Interviewer: The target is nucleoside 2-deoxyribosyltransferase from Pseudomonadota.

Target sequence: MSAPRIYLAGPMVFYPDPEAVFAQMKAICLSFGMEGVSPLENQIGLEGLAPDRALLERIVRADMGLMDTLDGGLFCLDGFRRSPEMDAGTAFEVGHMRALRKPIAGWTRDPRHYTAKVADHFKVSSLPLTAASRGATGGTSGTTREPDGMLVHSEGCLQNAMIDLGIATSGGLVFSDPDWEIAFSDAAGHLVRRFRA

Starting minibinder: SMTLQELVDLIKDLAKEFLSEADYEAKIAFLKYLRERADAVIRAIREGSGGTQAEIDEEESRVRKLIIRLLSFVSERIAE

The two are predicted to dock like this:
Amino acid sequence: MSAPRIYLAGPMVFYPDPEAVFAQMKAICLSFGMEGVSPLENQIGLEGLAPDRALLERIVRADMGLMDTLDGGLFCLDGFRRSPEMDAGTAFEVGHMRALRKPIAGWTRDPRHYTAKVADHFKVSSLPLTAASRGATGGTSGTTREPDGMLVHSEGCLQNAMIDLGIATSGGLVFSDPDWEIAFSDAAGHLVRRFRA
Amino acid sequence: SMTLQELVDLIKDLAKEFLSEADYEAKIAFLKYLRERADAVIRAIREGSGGTQAEIDEEESRVRKLIIRLLSFVSERIAE
């Protein structure tokens, strides 16, 4: 049986040196007996083409097709562009691979709960609780809202609950460590066990 | 005595010599062996009776980082 081929998803494609980052991730995957596959591999032969809508459509189709051929995925849930929200493209890909019923796992450098990430975005120390949950939580936990009253939700998750618990209800897990190599390695080590069973 | 980083550097040098002569299957078997030994070291740290849980966690994290870098170095040589 050949090594499982694992999609490497995240905002790393936008980093100044994405090839170096993906090379490190591939090396970690191989150390667990998996072949890491980056989305950059779909862009061979597209260099020098005009950056227009047609090219973007081709890239999207290629990335979707690539995931269809792979065995599983490792997804970065880091906040993107100084936002509490992860990269939307990566979130879409989580949903796609989950729908294909393939093994997935997430990793992040930010171990804070999602509600803390939102509070930091609004530059406040805490978020107000909803009036309906205040007494039941005793001031500890409950449904929170932004300073403008919009519900935050996803209490206890590291990212939006649809992503975090979408991974969990598929049999995956989300791992966190401020050191990306440790967080990613934990996710990879968990994921490979899904193929050994 | 040799520091932990100096030991890792020595292992890298020895691995280069082995990897330059081994076929792909032998390289992969070597990598699997190193992973097995590394996992055993981490288990020994977790099961050791030295220090507080915080001290054990910190030692584990530091050693895991060195292991990740060592195994990644070997993986890169196999991919060449």

Designer: All structures and binding outcomes here are computed predictions, with no experiment behind them.

Interviewer: Could you give me your best estimate of whether A to M at position 79 strengthens, weakens or preserves binding?

Designer: Strengthens, by this prediction. On the binder's third helix, A79 has no steady contact, whereas methionine reaches the target's K26, A27 and L30. Its length probably lets it cover surface that alanine leaves bare. This variant becomes the parent.

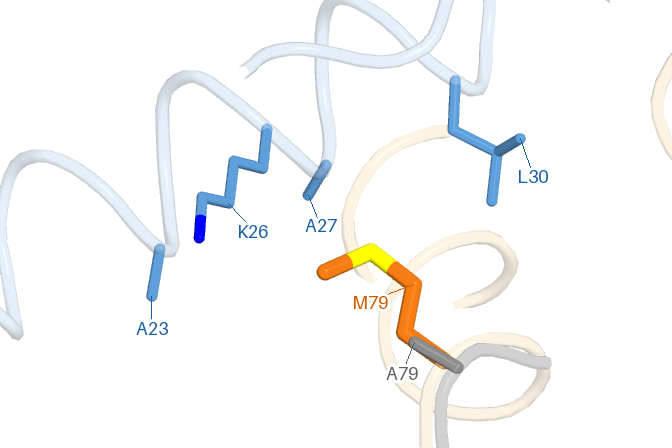
A to M at position 79, with the old side chain gray, the new one orange, and target K26, A27 and L30 blue. Only one of the repeated predictions is pictured each time, with dashes for its possible hydrogen bonds; only those that persist from model to model count as bonds in the text.

Interviewer: I'd welcome your opinion on whether S to A at position 75 pushes predicted affinity up or down.

Designer: Neither direction, it seems. Alanine gives up serine's hydrogen bonds to the backbone of target A27 and S31 but still rests against A27 and L30, suggesting those bonds are dispensable. The parent keeps serine.

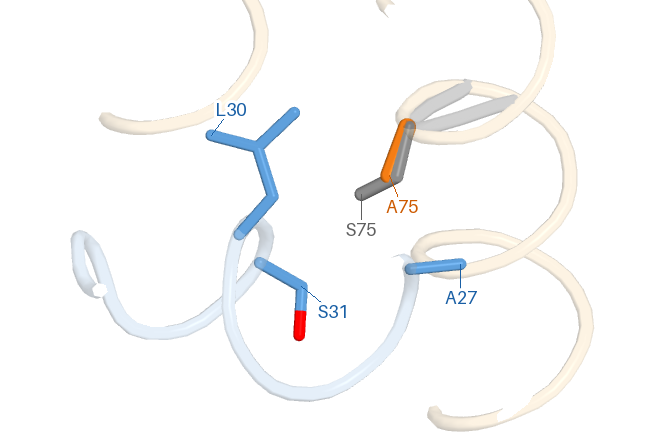
S to A at position 75, beside target A27, L30 and S31.

Interviewer: Would I to E at position 78 tighten or loosen the modelled grip?

Designer: Loosen it greatly. Binder I78 lies against target L30, and with glutamate no reliable binding pose emerges. A charged group probably suits that greasy leucine poorly.

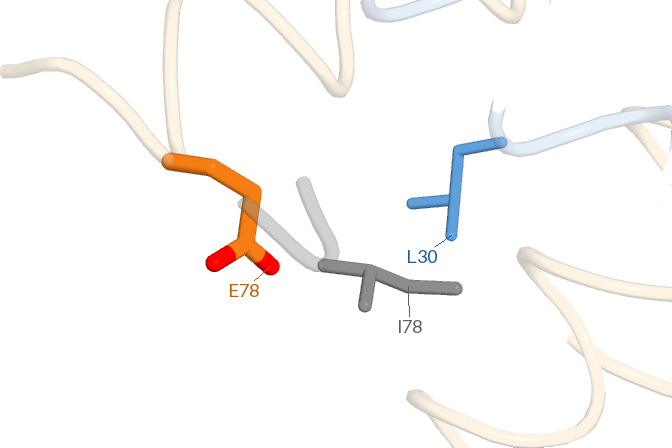
I to E at position 78, overlaid on the parent's pose near target L30.

Interviewer: Does L to F at position 31 strengthen, weaken or preserve predicted binding?

Designer: Weakens it sharply, by this estimate. L31, on the binder's second helix, touches target L30 and S31. The variant cannot be placed confidently. Phenylalanine is also hydrophobic, so its bulk or shape may be the trouble.

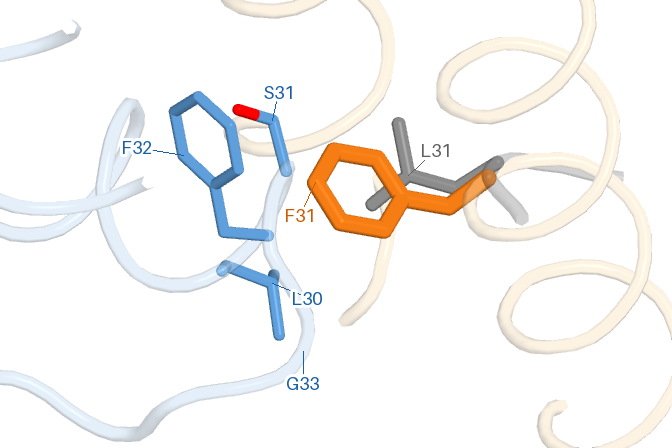
L to F at position 31, overlaid on the parent's pose near target L30, S31 and F32.

Interviewer: Does R to M at position 35 push expected affinity up or down?

Designer: Far down. Binder R35 hydrogen-bonds to target S31, including its backbone, and leans on F32. Methionine cannot donate those bonds, which may be why no dependable complex appears.

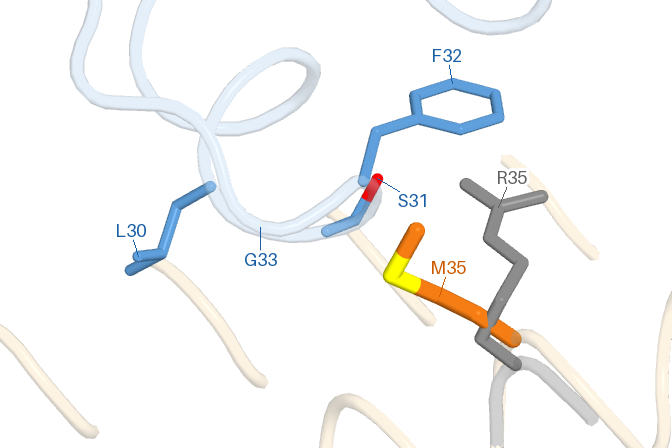
R to M at position 35, overlaid on the parent's pose near target S31 and F32.

Interviewer: Would S to K at position 61, S to T at position 72 and E to K at position 76 tighten or loosen the predicted grip?

Designer: Tighten it. All three original residues, on the third helix, only graze the target. Now K61 forms a salt bridge with target D177. T72 and K76 both hydrogen-bond to target Q24 and sit against A27, with T72 also reaching target I28. Lysine plausibly suits this acidic site, though no swap can be credited alone. This becomes the parent.

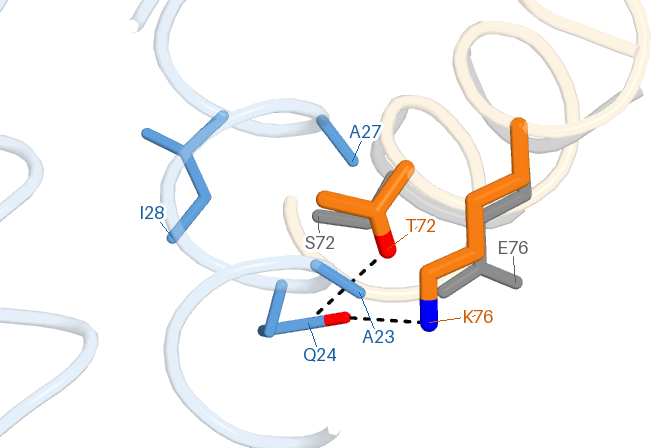
S to T at position 72 and E to K at position 76, beside target Q24, A27 and I28.

Interviewer: What is your estimate for R to M at position 35, K to Y at position 76 and I to M at position 78?

Designer: Predicted binding weakens greatly. The parent's residues there engage target S31, Q24 and L30 respectively, and the variant has no trustworthy pose. The swap at 35 is damaging alone, so the other two are hard to judge.

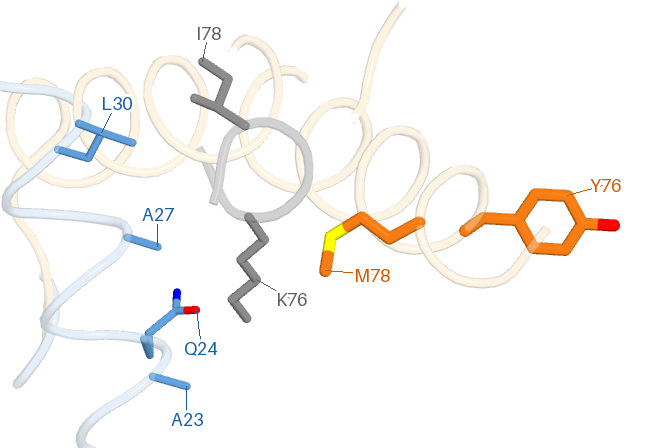
K to Y at position 76 and I to M at position 78, overlaid on the parent's pose near target Q24, A27 and L30.

Interviewer: Do S to Q at position 75, I to M at position 78 and M to L at position 79 move computed affinity up or down?

Designer: Steeply down. In the parent, these residues gather around target L30. Glutamine might crowd the space that serine or alanine fits, but with three swaps and an uncertain pose, that is a guess.

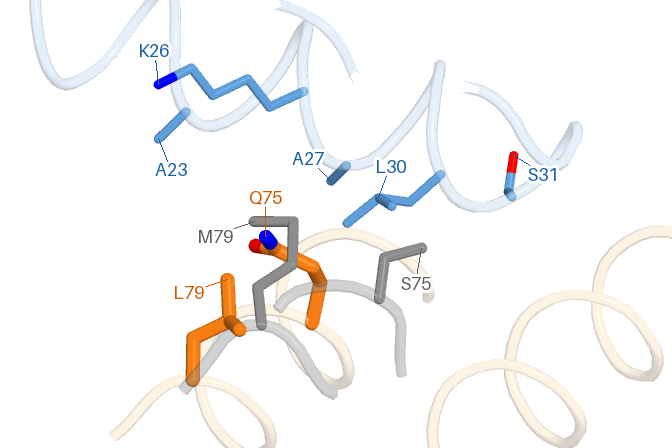
S to Q at position 75 and M to L at position 79, near target K26, A27 and L30.

Interviewer: Would L to V at position 31, R to E at position 64 and I to L at position 78 tighten or loosen the modelled hold?

Designer: Loosen it severely, leaving no convincing pose. Binder R64 pairs with target D186, which glutamate would probably repel. The other swaps reshape two side chains touching target L30 and may also contribute.

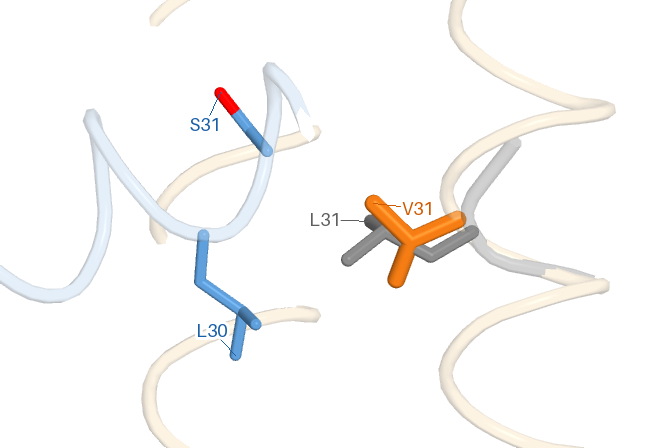
L to V at position 31, near target L30 and S31.

Interviewer: Do I to L at position 28, R to L at position 64 and K to E at position 65 strengthen, weaken or preserve predicted binding?

Designer: Weaken it greatly. Binder I28 touches target L30, while R64 and K65 form salt bridges with target D186, D179 and E181. The variant has no reliable placement. Removing two positive charges and adding a negative one beside those acids is a plausible cause.

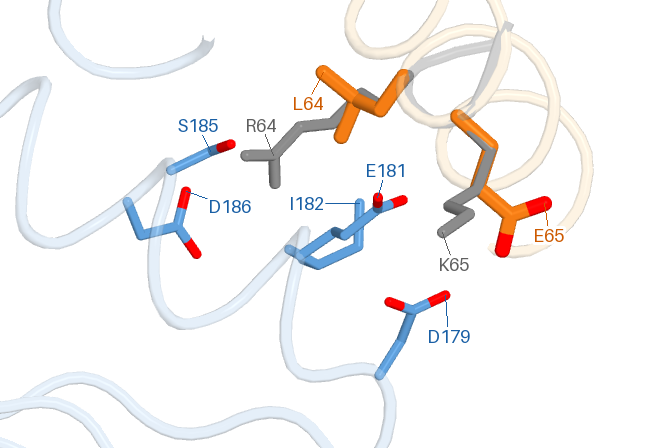
R to L at position 64 and K to E at position 65, overlaid on the parent's pose near target D179, E181 and D186.

Interviewer: I'd welcome your view on whether I to H at position 68 sends expected affinity up or down.

Designer: Down. Binder I68 nestles against target I28, E181 and I182. Histidine keeps I182, touches S185 and hydrogen-bonds to D186, but leaves I28 and E181. Salt bridges nearby also rearrange. The new polar bond apparently cannot repay the lost packing.

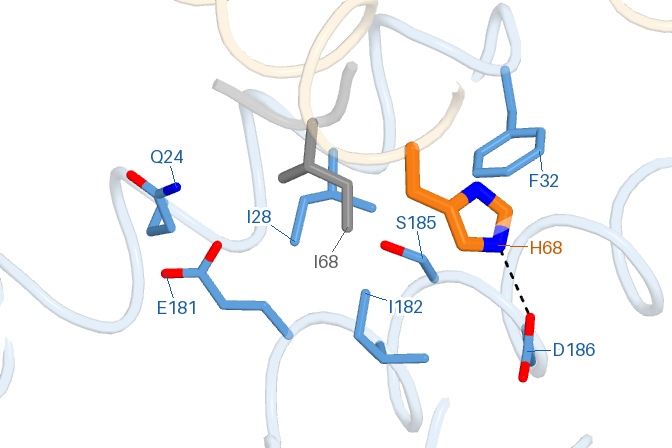
I to H at position 68, among target I28, E181, I182, S185 and D186.

Interviewer: Would L to V at position 31, K to Y at position 61 and T to I at position 72 tighten or loosen the computed grip?

Designer: Loosen it. V31 no longer reaches target L30. Y61 trades the salt bridge with target D177 for a hydrogen bond and packing. I72 keeps target I28 but loses A27 and the hydrogen bond to Q24. Any of these could matter.

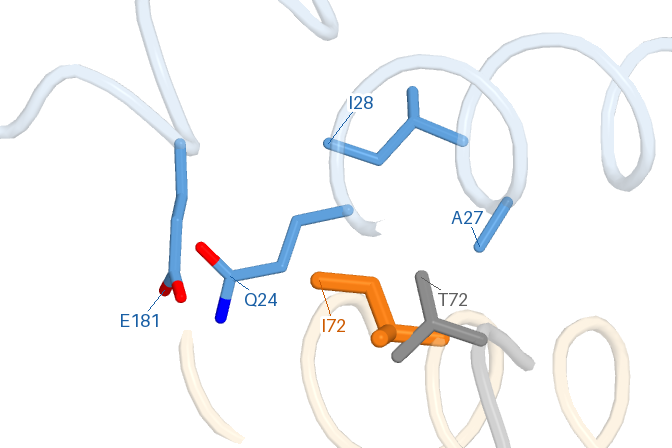
T to I at position 72, beside target Q24, A27 and I28.

Interviewer: What is your estimate for D to E at position 13, D to A at position 57 and R to Q at position 69?

Designer: Predicted binding strengthens. Position 13 is on the binder's first helix and the others on its third, and none steadily touches the target before or after. Binder K61 gains contact with target I182, but the contacts don't really explain the improvement. This becomes the parent.

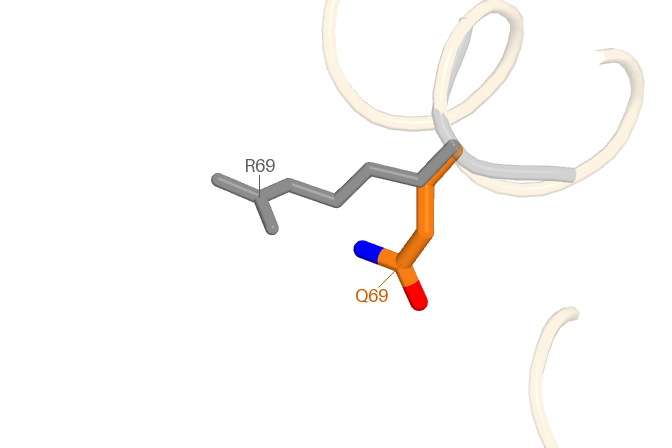
R to Q at position 69, with no target residue close enough to draw.

Interviewer: Do R to Q at position 64, I to G at position 68 and M to T at position 79 push modelled affinity up or down?

Designer: Far down, with no credible pose. The swaps remove the charge facing target D186, the side chain against target I28 and the long reach to target K26, A27 and L30. Glycine may also destabilize the helix.

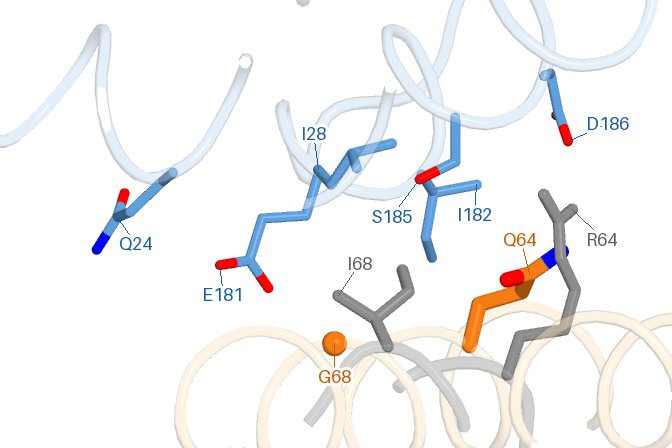
R to Q at position 64 and I to G at position 68, near target I28, I182 and D186.

Interviewer: Would R to A at position 35, R to W at position 64 and L to F at position 71 tighten or loosen the predicted grip?

Designer: Loosen it drastically, and the pose is unresolved. Alanine cannot keep R35's hydrogen bonds to target S31, tryptophan cannot form a salt bridge with target D186, and phenylalanine adds bulk where L71 meets S31. Their separate effects are unknown.

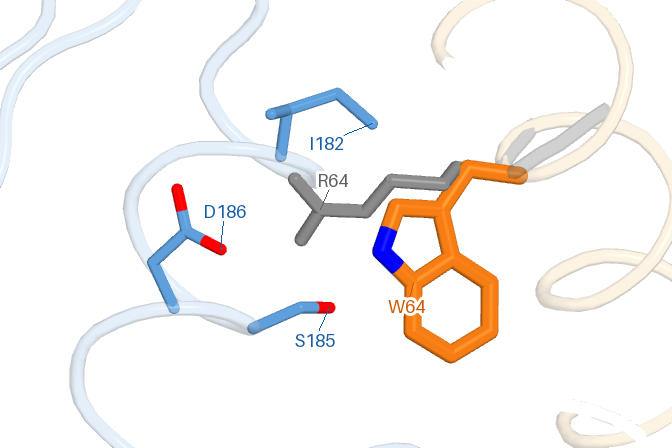
R to W at position 64, overlaid on the parent's pose near target I182, S185 and D186.

Interviewer: Which design comes out best overall?

Designer: The parent carrying E13, A57, K61, Q69, T72, K76 and M79. It is predicted to bind far better than the start, with a confidently modelled interface.

Its sequence: SMTLQELVDLIKELAKEFLSEADYEAKIAFLKYLRERADAVIRAIREGSGGTQAEIAEEEKRVRKLIIQLLTFVSKRIME

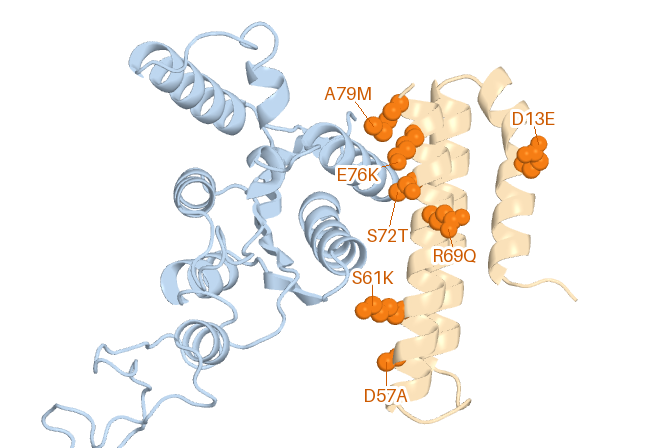
The final complex, with the target pale blue, the binder pale orange and the changed side chains as orange spheres.

Interviewer: What does this target want from a binder?

Designer: The predictions favor well-fitted hydrophobic side chains along the target helix bearing A27, I28 and L30: binder L31, I68, I78 and a long M79. They favor arginine at binder position 35 for bonding to target S31, and accept serine or alanine at 75. With evidence only from combined swaps, they also favor positive charges at 61, 64 and 65, facing the target's acids from D177 to D186, and hydrogen-bonding side chains at 72 and 76 near target Q24.

They argue against glutamate at binder position 78, phenylalanine at 31, methionine at 35 and histidine at 68, and, less certainly, against removing or reversing the charges opposite the acidic patch.